A minibinder against a bacterial RNA-binding S4 domain-containing protein

The starting design is a helical minibinder of 88 residues that rests mainly through helices 2 and 4 on its target, a bacterial RNA-binding S4 domain-containing protein. All structures and binding outcomes here are computed predictions, with no measurements behind them.

Target: MSCCPSSPSEGSGGRRVEPVPVRGPYILLGEFLKRVGAVPTGGQAKRIIQAGMVRVNGEVETRRGRKLRPGDVVAIEGGGSWRVAGQGDA

Starting design: SRRRALRGLRLLMRLAREIKKDASPRAKQIIDVKMAGAEEYAGEGEDDLRRVIRIFLNFLRHVMREFPFSERTHRIYRRYVRRIERLL

Co-folded model of the target and the binder:
Amino acid sequence: MSCCPSSPSEGSGGRRVEPVPVRGPYILLGEFLKRVGAVPTGGQAKRIIQAGMVRVNGEVETRRGRKLRPGDVVAIEGGGSWRVAGQGDA
Amino acid sequence: SRRRALRGLRLLMRLAREIKKDASPRAKQIIDVKMAGAEEYAGEGEDDLRRVIRIFLNFLRHVMREFPFSERTHRIYRRYVRRIERLL
């Protein structure tokens, strides 16, 4: 058998999802990806979002202007996962 | 130095090309999208170049873990990563 692939999460708990505190009531998806260090620039955020590589709450999101609010979960195919946390949660 | 970081960027792009030779269609697509425009960073300063290279290396690490690749490709990947990191 080759090396073990990552098992998909069963969708419960905080496994492999990092909380990320944000100021204000929301943050735009493109800015969020830059903030967490997933992409080096907004141009790269746009590329991966528009390519369908980013999911919000399990659904593909293709708009970098998607508003993310506390509780939203962002995942990148071939990358990490993060949860938006409210101001003061950190 | 900036010269070493530029060499690192070139090795990174070559590594992506080598990985794609053994990649599934989806893995190729992901690499193409993520690496698109990587050469544009050649105009950046040393610190920005080093940061960009580390971000892309982390991305390739995830691809190598998430998708199947041959033992040969894993050896190529590790060799390139060592070379790139020595330049950073």
């Amino acid at each position: 058998m080759s090396c073990c692939p990552s098992s998909p999460s069963e969708g419960s708990g905080g496994r492999r999802v990092e909380p990320v505190p944000v100021r204000g009531p929301y943050i735009l998806l493109g800015e969020f990806l830059k903030r967490v260090g997933a992409v080096p620039t907004g141009g790269q955020a746009k590329r991966i979002i528009q390519a369908g590589m980013v999911r919000v709450n399990g659904e593909v999101e293709t708009r970098r202007g998607r508003k993310l609010r506390p509780g939203d979960v962002v995942a990148i195919e071939g990358g990490g996962s993060w949860r938006v946390a409210g101001q003061g949660d950190a | 130095s900036r010269r070493r970081a530029l060499r690192g960027l070139r090795l990174l792009m070559r590594l992506a090309r080598e990985i794609k030779k053994d990649a599934s269609p989806r893995a190729k697509q992901i690499i193409d999208v993520k690496m698109a425009g990587a050469e544009e960073y050649a105009g950046e300063g040393e610190d920005d170049l080093r940061r960009v290279i580390r971000i892309f290396l982390n991305f390739l690490r995830h691809v190598m873990r998430e998708f199947p690749f041959s033992e040969r490709t894993h050896r190529i990947y590790r060799r390139y990563v060592r070379r790139i990191e020595r330049l950073l």

On binder helix 2, R26 forms a salt bridge with target E77, I30 lies against target M53 and E77, and V33 meets target R47, I48, A51 and M53. Binder Y41 and I55 cover the target loop from V39 to T41, while binder H62 and E66 lie by target G78. Each mutant is made from the template, meaning the best design so far, and all mutations are in the binder.

1. I30E replaces the isoleucine on target M53 and E77, and F67W enlarges a loop residue that grazes target E77. Together they greatly reduce predicted binding. No reliable pose emerges. Repulsion between the new glutamate and target E77 is plausible, but the mutations cannot be judged separately.

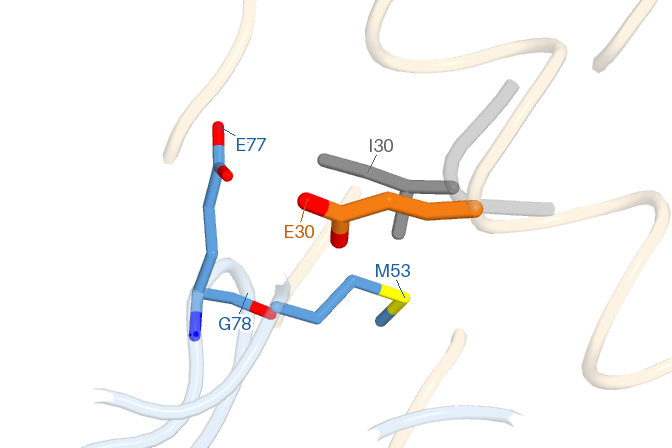
I30E, laid onto the template's pose near target M53, E77 and G78, with the old side chain gray, the new one orange and target residues blue. The close-ups each come from a single predicted structure, whose polar contacts are dashed; some don't hold up in repeat predictions, and the text doesn't count them.

2. K34F changes a helix 2 lysine whose backbone hydrogen-bonds to target Q44. The mutant is predicted to be a far better binder and becomes the template. F34 keeps that bond and nestles against target V39, I48 and M53, probably burying a hydrophobic patch that suits lysine poorly. Binder R51 and V63 also gain hydrogen bonds to the target backbone, at P40 and G78 respectively.

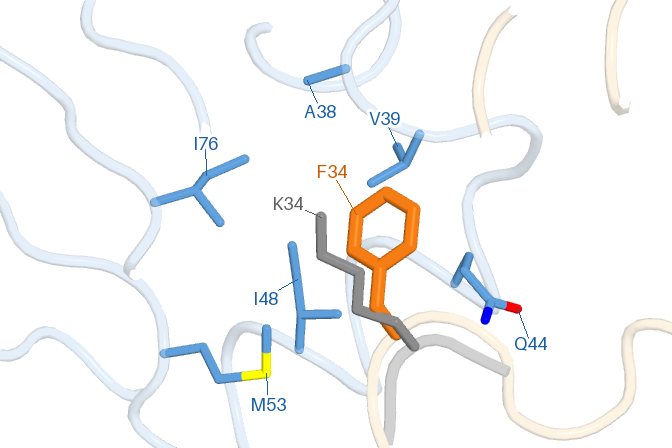
K34F with target A38, V39, Q44, I48, M53 and I76.

3. H62Y replaces a helix 4 histidine resting on target G79. The modelled interaction is disfavoured. Tyrosine contacts target E77 and G78 and hydrogen-bonds to E77. Among other shifts, binder R26 and I30 lose their packing against that glutamate, so the larger ring may disturb its neighbours.

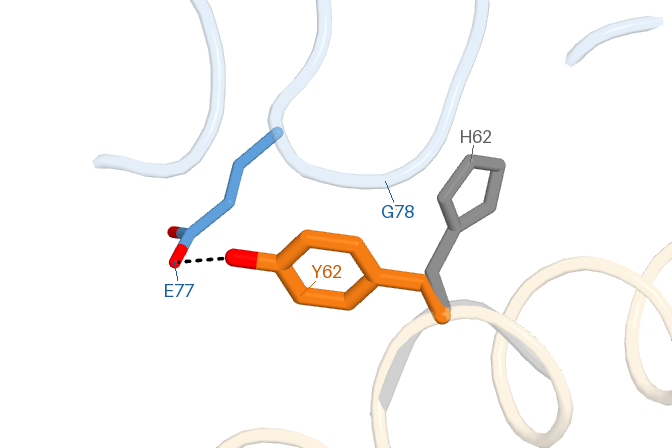
H62Y near target E77 and G78, with the template laid onto the new pose.

4. I55L alters the helix 4 side chain covering target V39 and P40. The binder is expected to be far less able to bind. Leucine touches the same residues, but the hydrogen bonds from binder R51 and V63 disappear. Isoleucine's branching may help seat the whole helix.

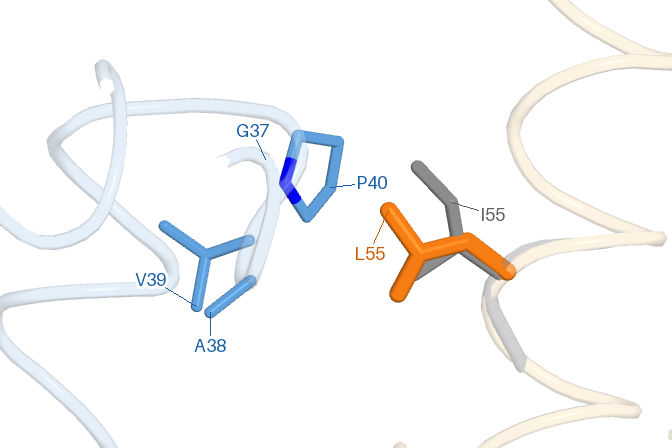
I55L near target G37, A38, V39 and P40, with the template laid onto the new pose.

5. R26Q replaces the arginine that lies against target E77 and pairs with its charge. Predicted affinity is lower than the template's. Glutamine offers a neutral hydrogen bond to E77, probably a weaker substitute for the salt bridge.

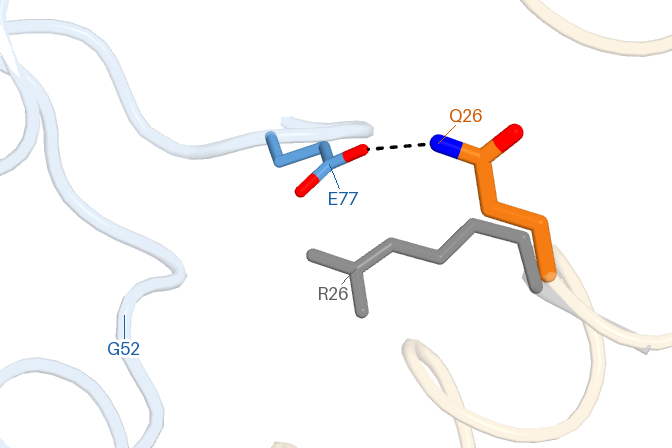
R26Q with target G52 and E77.

6. H62T puts a smaller residue in place of the histidine on target G79. Computed affinity stays about at baseline, and the template is kept. Threonine contacts target G78 and G79, suggesting that this site needs no ring.

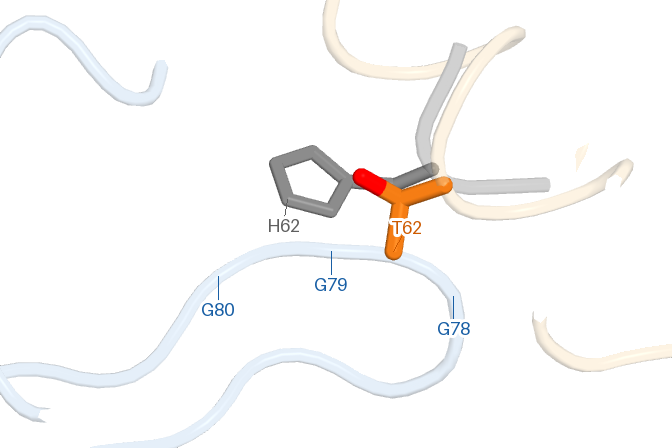
H62T with target G78, G79 and G80.

7. F34N exchanges the ring on target V39, I48 and M53 for a small amide. This reduces predicted binding. The backbone bond to target Q44 survives but the packing is gone, supporting the idea that hydrophobic contact is what phenylalanine adds.

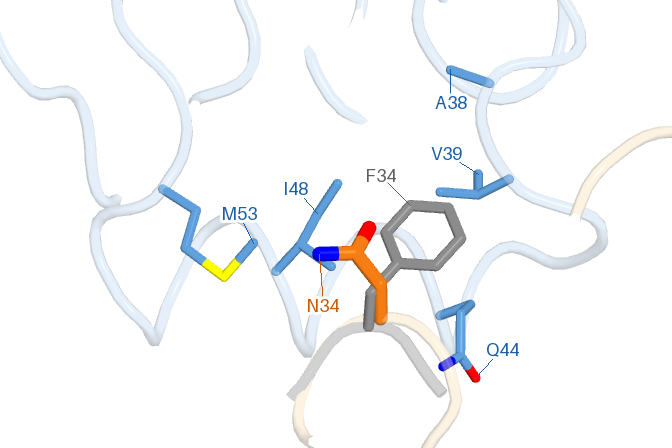
F34N with target A38, V39, Q44, I48 and M53.

8. I30K places a positive charge where isoleucine meets target M53 and E77. The prediction is a far poorer binder. Lysine keeps both contacts and adds a salt bridge to E77, but binder R26 loses its packing there and binder V63 its bond to target G78. Lysine may compete with R26, so an extra salt bridge need not help.

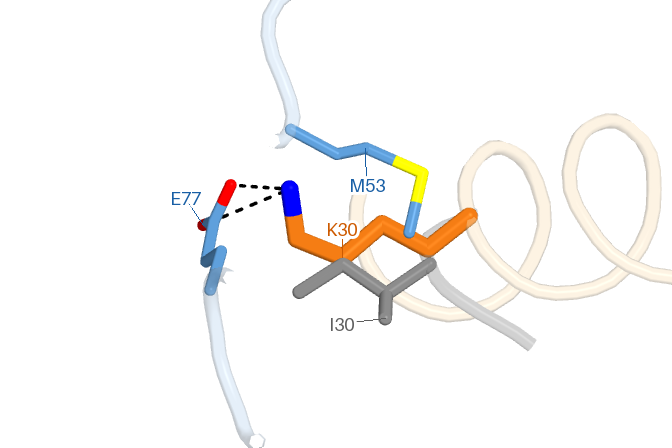
I30K with target M53 and E77.

9. E66Q neutralises a helix 4 glutamate that only brushes target G78 in the template. The modelled interaction is favoured, and the mutation is carried forward. Glutamine settles against target G78 and hydrogen-bonds to the backbone of G78 and G79. A likely reason is that an amide can donate hydrogen bonds as well as accept them.

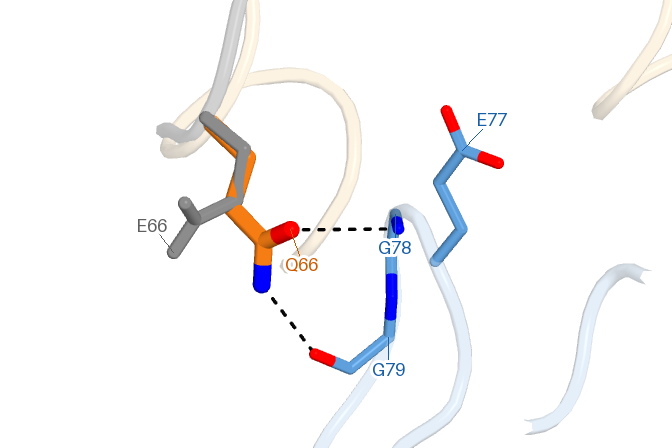
E66Q with target E77, G78 and G79.

10. F56Y adds a hydroxyl to a helix 4 ring in slight contact with target P40 and Q44. The mutant is expected to bind about as well, and the template stands. Contact stays slight, so the hydroxyl apparently has little to do.

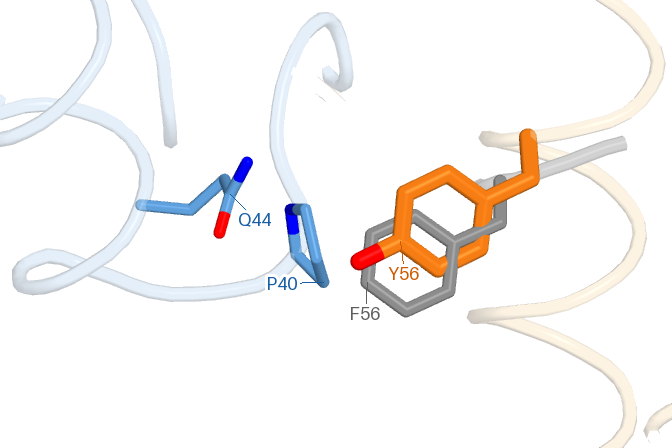
F56Y with target P40 and Q44.

11. R51W replaces a helix 4 arginine that, in this template, only skims target P40. Predicted affinity is lower. Tryptophan does lie against the proline, so the contacts do not explain the loss.

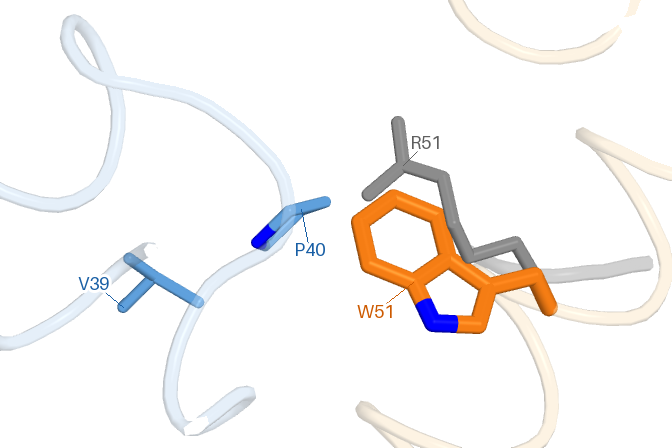
R51W with target V39 and P40.

12. I30N substitutes a polar amide for the isoleucine on target M53 and E77. Computed affinity falls far below the template's. Asparagine retains only M53, and binder V63 loses its packing on target G78. Taken with I30K, this suggests that the position needs a nonpolar side chain.

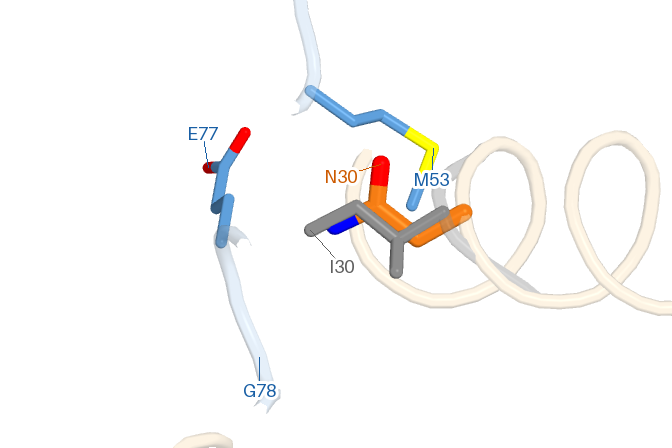
I30N with target M53, E77 and G78.

13. R26K changes the charged partner of target E77, and F56S removes the ring grazing target P40 and Q44. The pair sharply reduces predicted binding. Lysine keeps the salt bridge without arginine's packing, and serine makes no lasting target contact. Either change could be responsible.

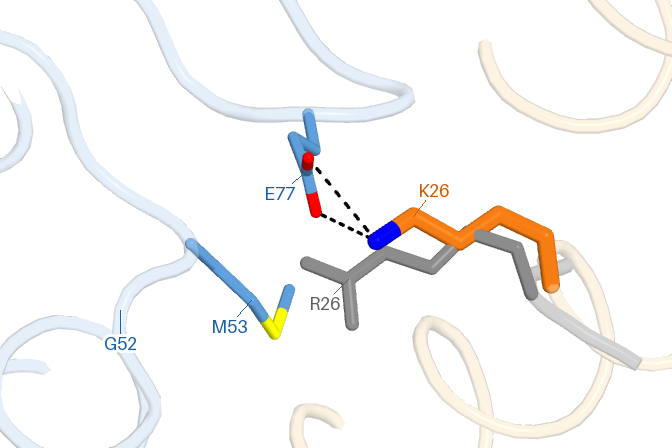
R26K with target G52, M53 and E77.

14. R26L swaps the arginine paired with target E77 for a hydrophobic residue. This is predicted to be a much poorer binder. Leucine hardly reaches E77, and the missing salt bridge is the likely cost.

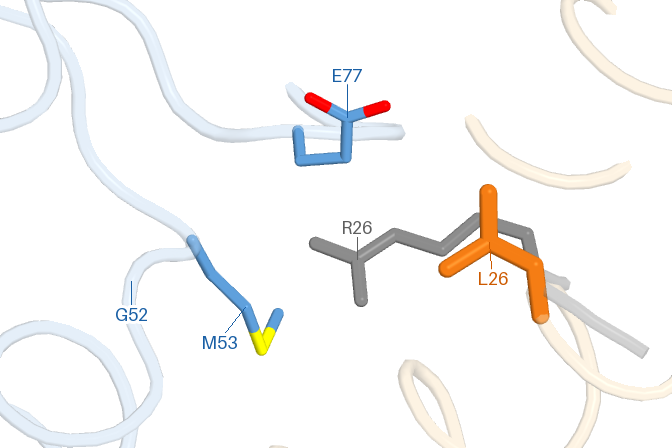
R26L with target G52, M53 and E77.

15. F56D replaces the ring near target P40 and Q44, while Q66L replaces the amide bonded to target G78 and G79. The modelled interaction is strongly disfavoured. Aspartate finds no stable partner, leucine only grazes target G78, and binder V63 loses its hold there. Lost hydrogen bonds may matter, but so may the change at binder position 56.

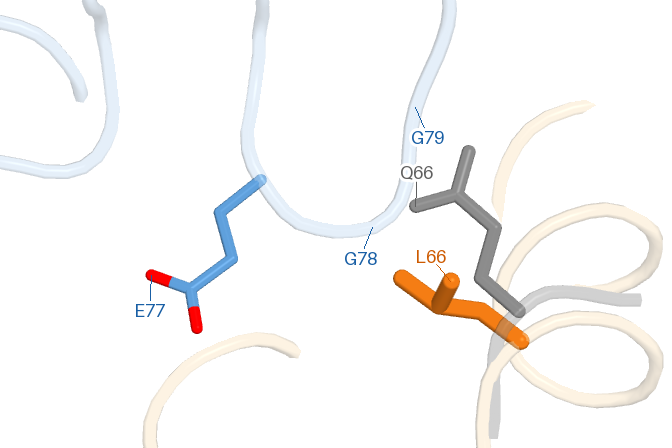
Q66L with target E77, G78 and G79.

16. R26I puts a branched hydrocarbon in place of the arginine on target E77. The binder is expected to be much less able to bind. Isoleucine makes no persistent target contact, and binder V63 and Q66 each lose some contact with target G78. Again, the site appears to need a polar partner for the glutamate.

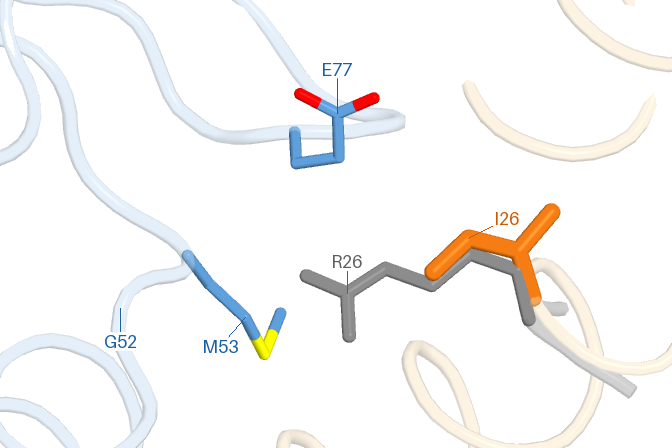
R26I with target G52, M53 and E77.

17. Q29R and M35Y both alter helix 2, where Q29 has no regular target contact and M35 just brushes target Q44. Predicted affinity is higher, and both mutations enter the template. Arginine hydrogen-bonds to the backbone of target A51, while tyrosine stays marginal, and binder R26 and I30 give up some packing. Arginine's reach may explain the gain, though neither mutation is tested alone.

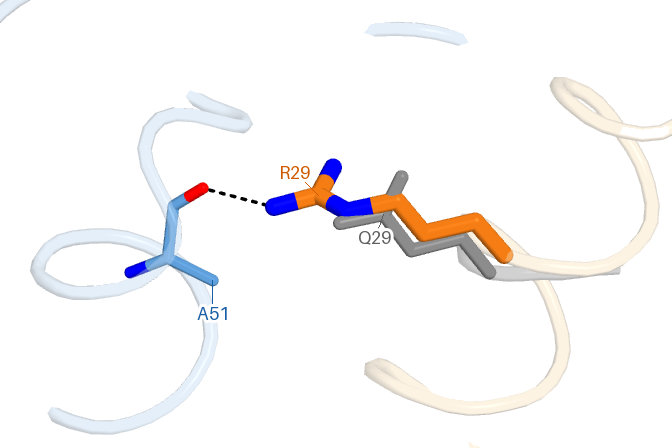
Q29R with target A51.

18. F59L shrinks a helix 4 residue lying against target M53 and G79. Computed affinity drops far below baseline. Leucine loses both contacts and merely skims target G78, probably because it cannot span the space the ring fills.

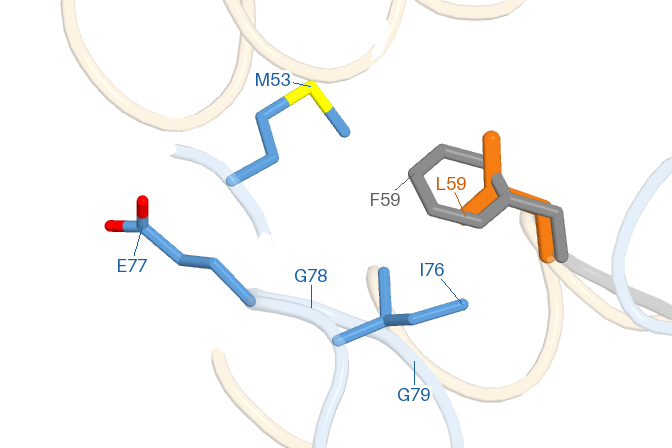
F59L with target M53, I76, E77, G78 and G79.

19. Y41F removes the hydroxyl from a helix 3 tyrosine that covers target P40 and T41 and hydrogen-bonds to T41. This leaves predicted binding about as it was, and the template is kept. The packing persists without the bond, suggesting that the ring matters more than the hydroxyl.

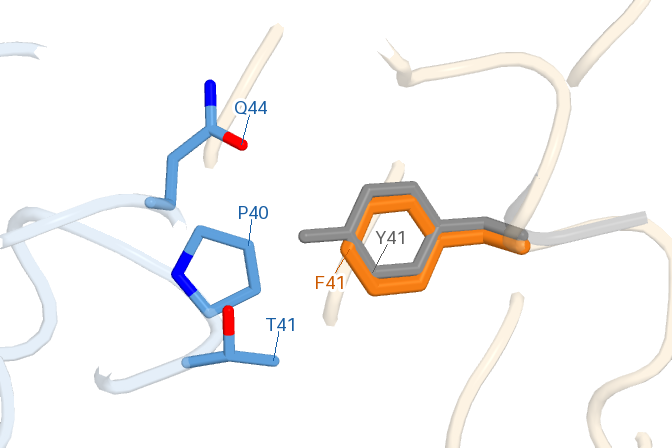
Y41F with target P40, T41 and Q44.

The best design is mutant 17, which carries Q29R, K34F, M35Y and E66Q and is predicted to bind far better than the starting design.

Final design: SRRRALRGLRLLMRLAREIKKDASPRAKRIIDVFYAGAEEYAGEGEDDLRRVIRIFLNFLRHVMRQFPFSERTHRIYRRYVRRIERLL

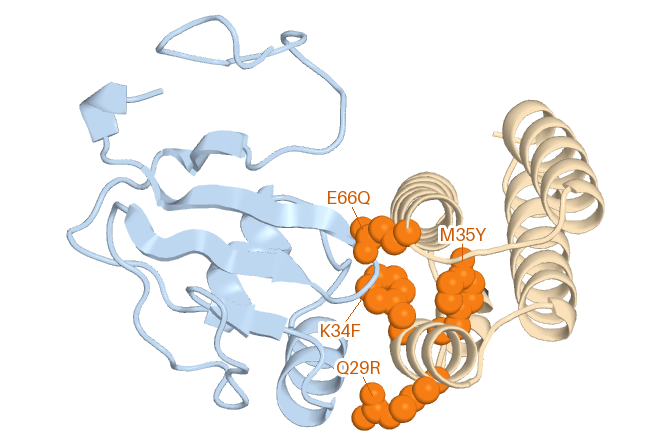
The final complex, with the target pale blue, the binder pale orange and side chains that differ from the start as orange spheres.

The predictions favour a binder with a closely fitted hydrophobic centre: F34 on target V39 and I48, F59 across target M53 and G79, and isoleucine at binder positions 30 and 55. Shape seems to count, since even leucine fares much worse at 55 and 59. Binder V33 also sits in this centre but is untested.

Around it, they favour arginine at binder position 26 for target E77 and glutamine at 66 for the target backbone at G78 and G79. Binder R29 and Y35 are favoured as a pair. There is room for threonine at binder position 62, and for either phenylalanine or tyrosine at 41 and 56. The predictions argue against polar or charged residues at binder positions 30 and 34, loss of the positive charge at 26, tryptophan at 51 and tyrosine at 62.